# Designing a nanobody against a decapod MD-2-related protein

The target is an MD-2-related lipid-recognition domain-containing protein from Decapoda, possibly a single domain of it: MRGFFLVLLCWAAADASTLFQDCGSVGSDVELNVEGCTMPPCQLKRGEVVDVNFKFTSSKDSTGLEIEALANIGGIEFPWVGIDTNGCHYTSCPISAGSHVDWTLPVEILNEYPAISVVVTFKLVDDSGSSQACALLPATII

The starting binder is a nanobody, numbered sequentially along its chain: EVQLVESGGGLVQAGGSLRLSCVASGITLKNNLLAWYRQPPGNERDWVATIHLSNTLYADSVKGRFTVSRDNAKNTLYLQMNSLEPEDTATYYCWDMNNRIWGQGTLVTVSS

A model of the two together, with the target as the first chain:
């Protein structure tokens, strides 16, 4: 008598992935999760903090990761100021080739930002200058 | 002390021009993300223009009429306003996003 179905129990607490355009990731299995967003354009509400999560498998050893964030508005790029560019504050460094990296940055959406549409470029750059993860993400600041 | 001080506001007839200045002290503007905002009477503060290095961006309502620029030697941000309309009446503020500071504002009134 076997009367139990245990089975599948995953803790399906997997974050919902955000659809993004890859811009040259050299890491593999790249996933992006922007809090509250599955399908771009992501709505970024001023006065809130939005968690941006990346997961990827690193393609090489690196002593560090640098975060680059740019806002493209009408074909013109502006820096996304005010973020911490040291990615080692958000994951363990050094990273090893083949290791899984799970990285989260809280991004403050300032009340002073204009209410416009933007394409955000997020890059996690290794110590050789390669983008382990690179994502283009349309967003609207509201 | 860090501060931004706007000047150059005043009364101008519709179709006229005005140049606003924003002088910074205690910080250097050269590499910062800088912007002009305006607050029409009884309304919320609206974005007008942004400059970073040589890149500029304008709100649709002012594009083609306003020009943002920066003089690094004078540590001063400018807004050249041409073809002014009564709807441009507002208090104009400069903003440094890197340091998250506002100026005190300068009033522009455009009469019919």
């Amino acid at each position: 008598m076997r009367g139990f179905f245990l089975v599948l129990l995953c803790w399906a607490a997997a974050d919902a992935s955000t659809l993004f355009q890859d811009c040259g990731s050299v890491g593999s299995d790249v996933e992006l999760n922007v809090e509250g967003c599955t399908m771009p354009p992501c709505q970024l509400k001023r006065g809130e903090v939005v968690d941006v999560n990346f997961k990827f498998t690193s393609s090489k050893d690196s002593t560090g990761l640098e975060i680059e964030a740019l806002a493209n508005i009408g074909g013109i790029e502006f820096p996304w100021v005010g973020i911490d560019t040291n990615g080692c504050h958000y994951t363990s460094c050094p990273i090893s080739a083949g290791s899984h990296v799970d990285w989260t940055l809280p991004v403050e959406i300032l009340n002073e930002y204009p209410a416009i549409s933007v394409v955000v470029t997020f890059k996690l750059v290794d110590d050789s200058g390669s983008s382990q993860a690179c994502a283009l993400l349309p967003a609207t600041i509201i | 002390e860090v501060q931004l001080v706007e000047s150059g506001g005043g009364l101008v007839q519709a179709g006229g021009s005005l140049r606003l200045s924003c002088v910074a002290s205690g910080i250097t503007l050269k590499n910062n993300l800088l912007a002009w905002y305006r607050q029409p009477p009884g309304n919320e503060r609206d974005w007008v223009a942004t400059i970073h290095l040589s890149n500029t961006l304008y709100a649709d309502s002012v594009k083609g009429r306003f020009t943002v620029s920066r003089d690094n030697a004078k540590n001063t941000l400018y807004l050249q306003m041409n073809s002014l309309e009564p709807e441009d009446t507002a208090t104009y503020y400069c903003w440094d996003m890197n340091n998250r500071i506002w100026g005190q504002g300068t009033l522009v009134t455009v009469s019919s």

All structures and binding effects here are predicted by computation rather than measured in a laboratory.

## Design 1: p.Leu53Glu

The starting nanobody is the first reference for comparison. Its Leu53, in CDR2, makes no stable contact with the target. Which direction does affinity move with p.Leu53Glu?

Prediction: Essentially nowhere, and the reference is unchanged. Glu53 also finds no lasting partner, which probably explains why replacing a hydrophobic side chain with a charged one matters so little.

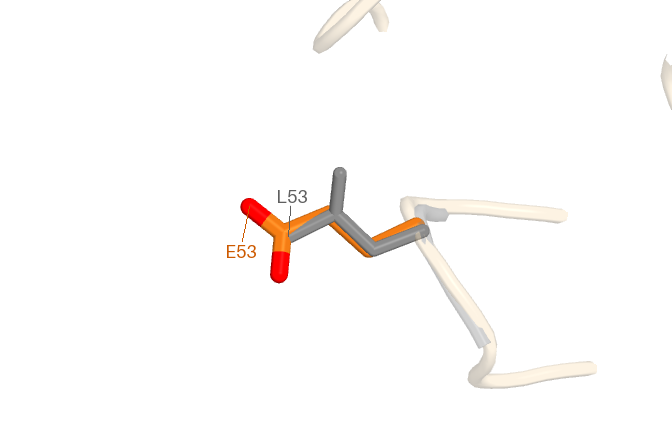
Close-up of p.Leu53Glu, with the old side chain gray and the new one orange; target residues, blue in these close-ups, are too distant to be drawn here. Throughout, dashed lines are the polar contacts of just the one model drawn; the text counts only contacts that most of the models share.

## Design 2: p.Leu33Val + p.Thr56Ile

The binder's Leu33, in CDR1, rests against target Pro79, while Thr56, in CDR2, only grazes target Ile76 and Phe78. Up, down or flat: how does p.Leu33Val + p.Thr56Ile affect binding?

Prediction: Up, and this design becomes the reference. Val33 keeps Pro79 and adds target Val81, while Ile56 stays as peripheral as the threonine. Compact valine may fit this nonpolar patch better, but the mutations arrive together, so neither can be credited alone.

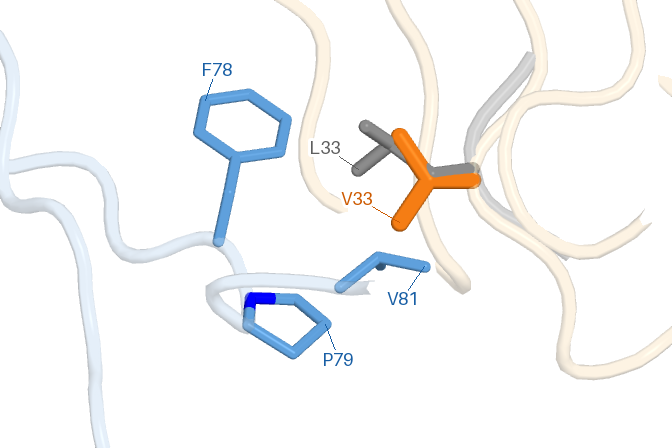
Close-up of p.Leu33Val with target Phe78, Pro79 and Val81.

## Design 3: p.Arg100Tyr

In the binder's CDR3, Arg100 forms a salt bridge with target Glu108 and lies against Leu110. Does the p.Arg100Tyr variant still hold the target as well as the reference?

Prediction: No, it holds far less well and is dropped. The complex cannot be modelled reliably, so its contacts are unknown. Tyrosine has no positive charge to pair with Glu108, making loss of the salt bridge a plausible cause.

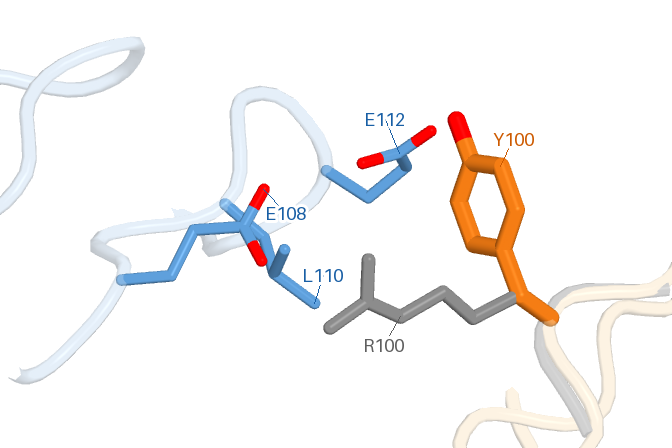
Close-up of p.Arg100Tyr, overlaid on the earlier design's pose, with target Glu108, Leu110 and Glu112.

## Design 4: p.Asn55Arg

The binder's Asn55, in CDR2, touches target Ile76 and Phe78 and hydrogen-bonds to the backbone of Glu77. Which way does affinity move with p.Asn55Arg?

Prediction: Downward, so Asn55 stays. Arg55 makes the same contacts, hydrogen bond included, so they do not explain the decline. A long, flexible, charged side chain may be costlier to hold against this strand than a short, neutral one.

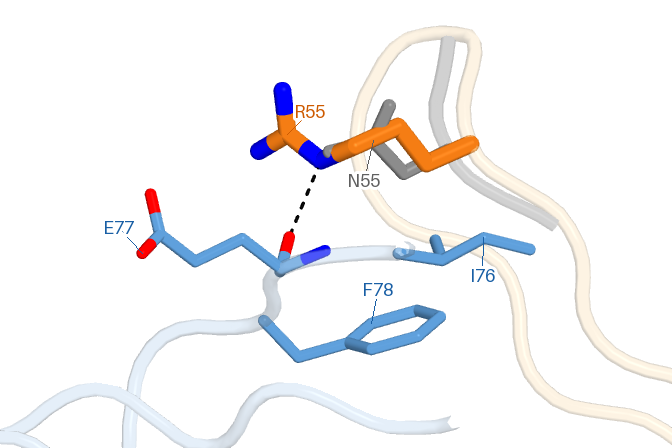
Close-up of p.Asn55Arg with target Ile76, Glu77 and Phe78.

## Design 5: p.Trp95Phe

Trp95, in the binder's CDR3, sits against target Glu112. Is binding up, down or flat with p.Trp95Phe?

Prediction: Flat, and the reference keeps Trp95. Phe95 still meets Glu112, although the binder's Met97 loses touch with target Val81. The smaller aromatic ring seems to cover this spot adequately.

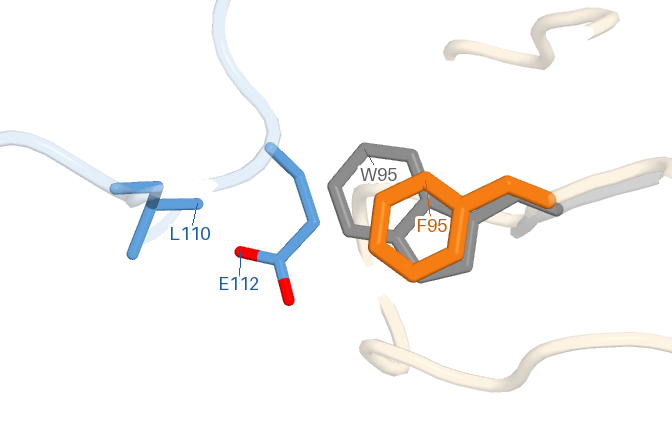
Close-up of p.Trp95Phe with target Leu110 and Glu112.

## Design 6: p.His52Tyr

The binder's His52, in CDR2, nestles against target Phe78 and Pro79. Does the p.His52Tyr variant hold on as well as before?

Prediction: Yes, about as well, and the reference stands. Tyr52 touches the same residues. Flat rings pack well against phenylalanine and proline, and either ring appears to serve here.

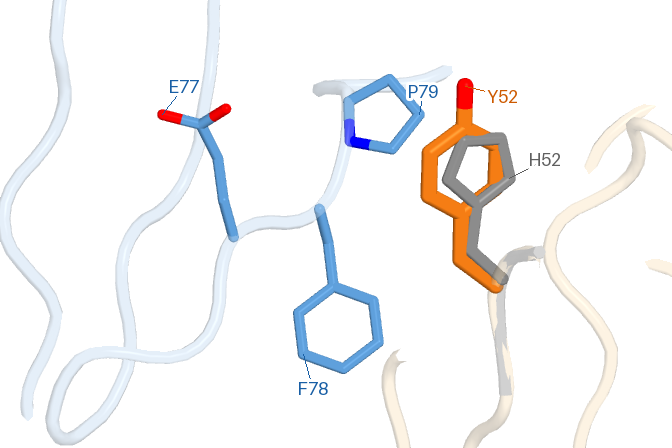
Close-up of p.His52Tyr with target Glu77, Phe78 and Pro79.

## Design 7: p.Val33Met

Val33, in the reference's CDR1, contacts target Pro79 and Val81. In which direction does p.Val33Met take affinity?

Prediction: Steeply downward, so Val33 remains. No dependable binding arrangement emerges for the variant. Leucine and valine both fit here, which suggests that methionine's longer, unbranched chain is awkward in this space, despite being hydrophobic too.

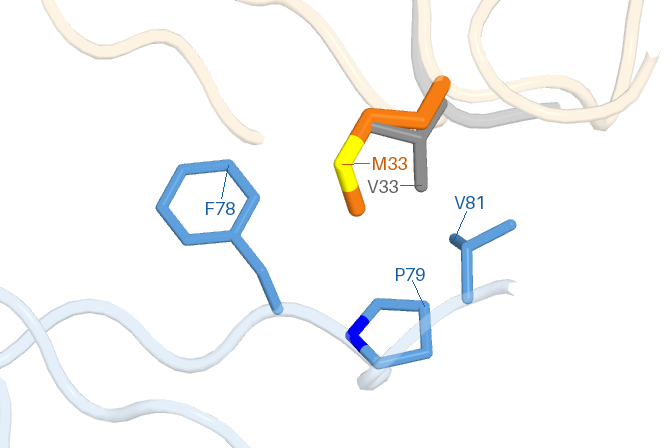
Close-up of p.Val33Met with target Phe78, Pro79 and Val81.

## Design 8: p.Thr50Ile

The binder's Thr50, in CDR2, touches target Phe78. Up, down or flat: what does p.Thr50Ile do to binding?

Prediction: Up, making this the new reference. Ile50 keeps Phe78 and also reaches target Pro114. Isoleucine retains threonine's branching but replaces its hydroxyl with a larger hydrocarbon group, which probably fills the nonpolar space between those target rings better.

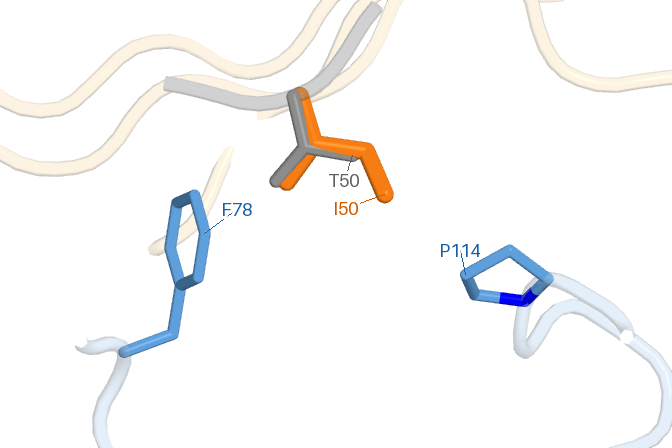
Close-up of p.Thr50Ile with target Phe78 and Pro114.

## Design 9: p.Leu57Gly

Leu57, in the binder's CDR2, leans on target Ile73 and Phe78. Does the p.Leu57Gly variant keep as good a grip?

Prediction: No, its grip is much weaker, and Leu57 is retained. Gly57 loses Ile73 and only brushes Phe78. Elsewhere, the binder's Ile50 loses target Pro114, while Trp95 gains target Tyr113. Removing the side chain likely leaves a hydrophobic gap and lets the interface shift.

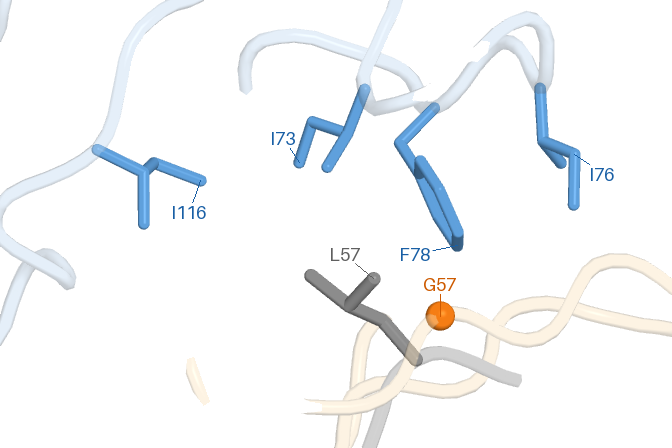
Close-up of p.Leu57Gly with target Ile73, Ile76, Phe78 and Ile116.

## Design 10: p.His52Thr

The reference still has the ring of His52 against target Phe78 and Pro79. Where does affinity go with p.His52Thr?

Prediction: Sharply downward, so His52 stays. The variant's placement on the target is too uncertain to assign contacts. Since tyrosine is tolerated here, the position probably needs a broad, flat ring that small threonine cannot replace.

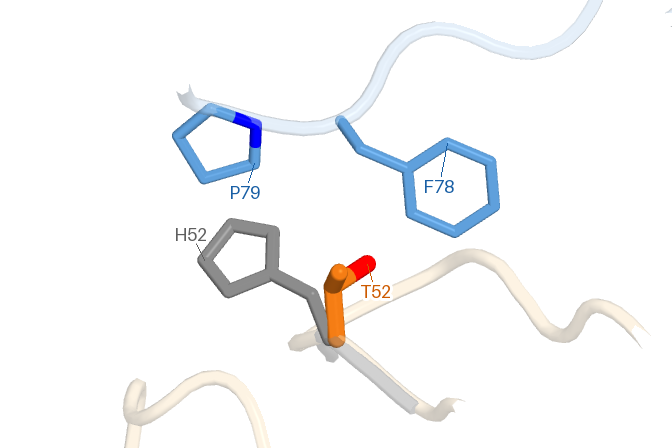
Close-up of p.His52Thr with target Phe78 and Pro79.

## Design 11: p.Leu57Met

The binder's Leu57 covers target Ile73 and Phe78. Does p.Leu57Met leave binding up, down or flat?

Prediction: Down, and the reference is kept. Met57 preserves those contacts and adds target Ile76, so touching more of the target is no guarantee of improvement. Taken with the larger predicted loss for glycine, this suggests that hydrophobic bulk matters and that branched leucine supplies it in a better shape.

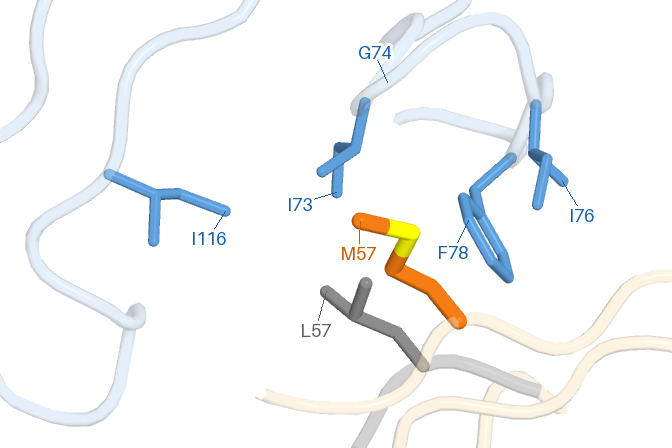
Close-up of p.Leu57Met with target Ile73, Gly74, Ile76, Phe78 and Ile116.

## Design 12: p.Met97Phe

Met97, in the binder's CDR3, lies against target Val81 and Tyr113. Does the p.Met97Phe variant hold the target as well as before?

Prediction: Yes, and even better, so it becomes the reference. Phe97 keeps Tyr113 and trades Val81 for target Glu112, while the binder's Val33 also loses Val81. A rigid aromatic ring may fit along this target loop more snugly than flexible methionine.

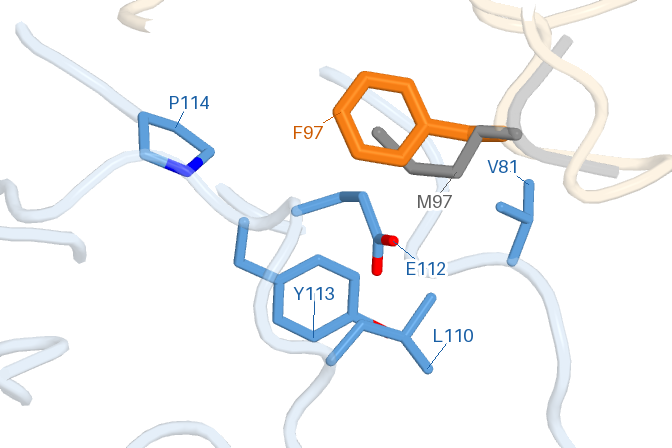
Close-up of p.Met97Phe with target Val81, Leu110, Glu112, Tyr113 and Pro114.

## Design 13: p.Asn98Tyr

The reference's Asn98, in CDR3, touches target Val81. Which direction does affinity move with p.Asn98Tyr?

Prediction: Far downward, and Asn98 is kept. Tyr98 still meets Val81, and the binder's Val33 regains it, so the contacts leave the loss unexplained. The bulky ring might disturb the shape of CDR3.

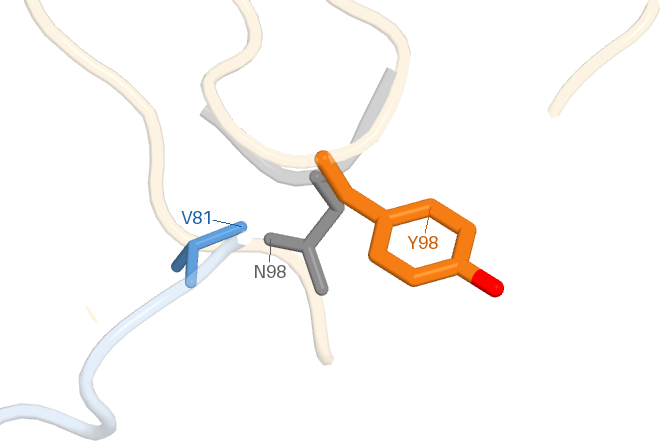
Close-up of p.Asn98Tyr with target Val81.

## Design 14: p.Phe97Leu + p.Arg100Lys

In the binder's CDR3, Phe97 contacts target Glu112 and Tyr113, while Arg100 pairs with target Glu108 and touches Leu110. Up, down or flat: how does p.Phe97Leu + p.Arg100Lys affect binding?

Prediction: Down by a wide margin, so neither mutation is carried forward. Leu97 touches Val81 and Tyr113, as methionine does, and loses Glu112. Lys100 keeps the salt bridge and the Leu110 contact, so preserving the charge is not enough to protect this design. The loss of the aromatic ring, of arginine's broad guanidinium group, or of both could be responsible.

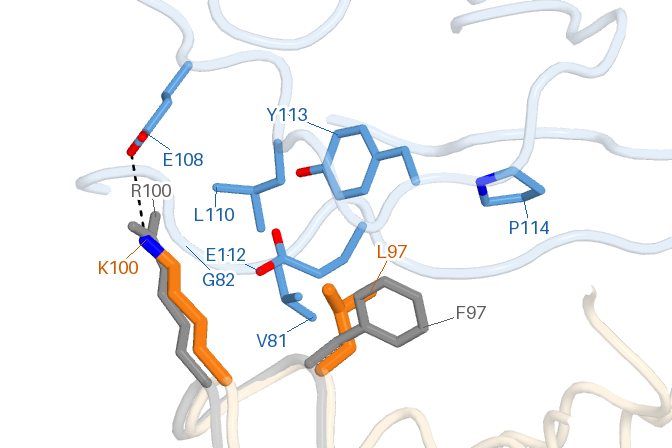
Close-up of p.Phe97Leu + p.Arg100Lys with target Val81, Gly82, Glu108, Leu110, Glu112, Tyr113 and Pro114.

## Design 15: p.His52Tyr

The binder's His52 still meets target Phe78 and Pro79, now in a reference that carries Ile50 and Phe97. Does the p.His52Tyr variant hold on as well in this setting?

Prediction: Yes, about equally well, and His52 remains. Tyr52 again preserves the contacts, supporting the idea that a ring matters more here than which of these rings it is.

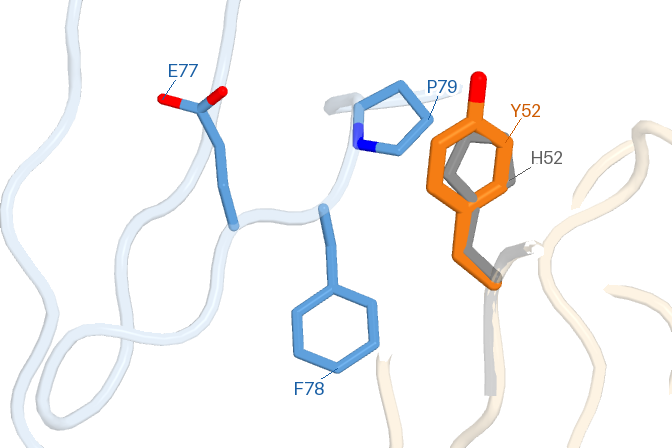
Close-up of p.His52Tyr with target Glu77, Phe78 and Pro79.

## The best design

Design 12 is the best overall, carrying p.Leu33Val + p.Thr50Ile + p.Thr56Ile + p.Met97Phe. It is predicted to bind far better than the starting nanobody, and its interface is modelled with confidence.

Its sequence is: EVQLVESGGGLVQAGGSLRLSCVASGITLKNNVLAWYRQPPGNERDWVAIIHLSNILYADSVKGRFTVSRDNAKNTLYLQMNSLEPEDTATYYCWDFNNRIWGQGTLVTVSS

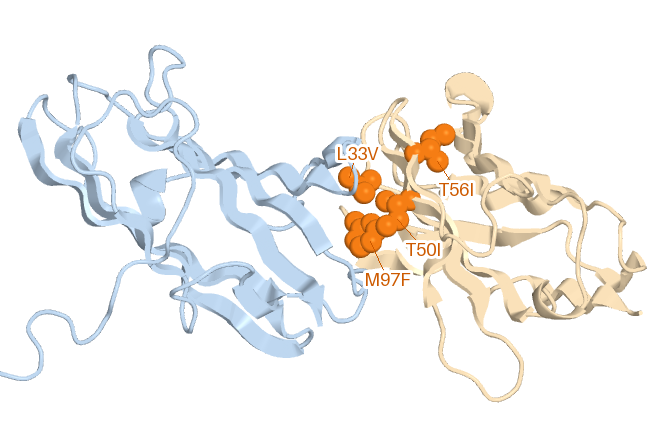
The whole final complex, with the target pale blue, the binder pale orange and the side chains that differ from the start as orange spheres.

## What this target wants from a binder

Against the target's strand residues Ile73, Phe78 and Pro79, and nearby Pro114, the predictions favor well-fitted nonpolar side chains: isoleucine at binder position 50, leucine at 57 and valine at 33, though valine's benefit is seen only together with Ile56. They also favor a histidine or tyrosine ring at 52, and asparagine at 55, where it hydrogen-bonds to the target's Glu77 backbone.

Around target Glu108 to Tyr113, they favor phenylalanine at binder position 97, tryptophan or phenylalanine at 95, and arginine at 100 for the salt bridge. Asn98 covers target Val81. The binder's framework contributes too, though it is never varied: Tyr37 hydrogen-bonds to the backbone of target Glu112, Trp102 rests against that residue, and Trp47 meets target Pro114.

The predictions argue against methionine at binder positions 33 or 57, threonine at 52, arginine at 55, glycine at 57, tyrosine at 98 or 100, and Leu97 combined with Lys100. On this surface, they appear to favor a side chain of the right shape over one that merely touches more of the target.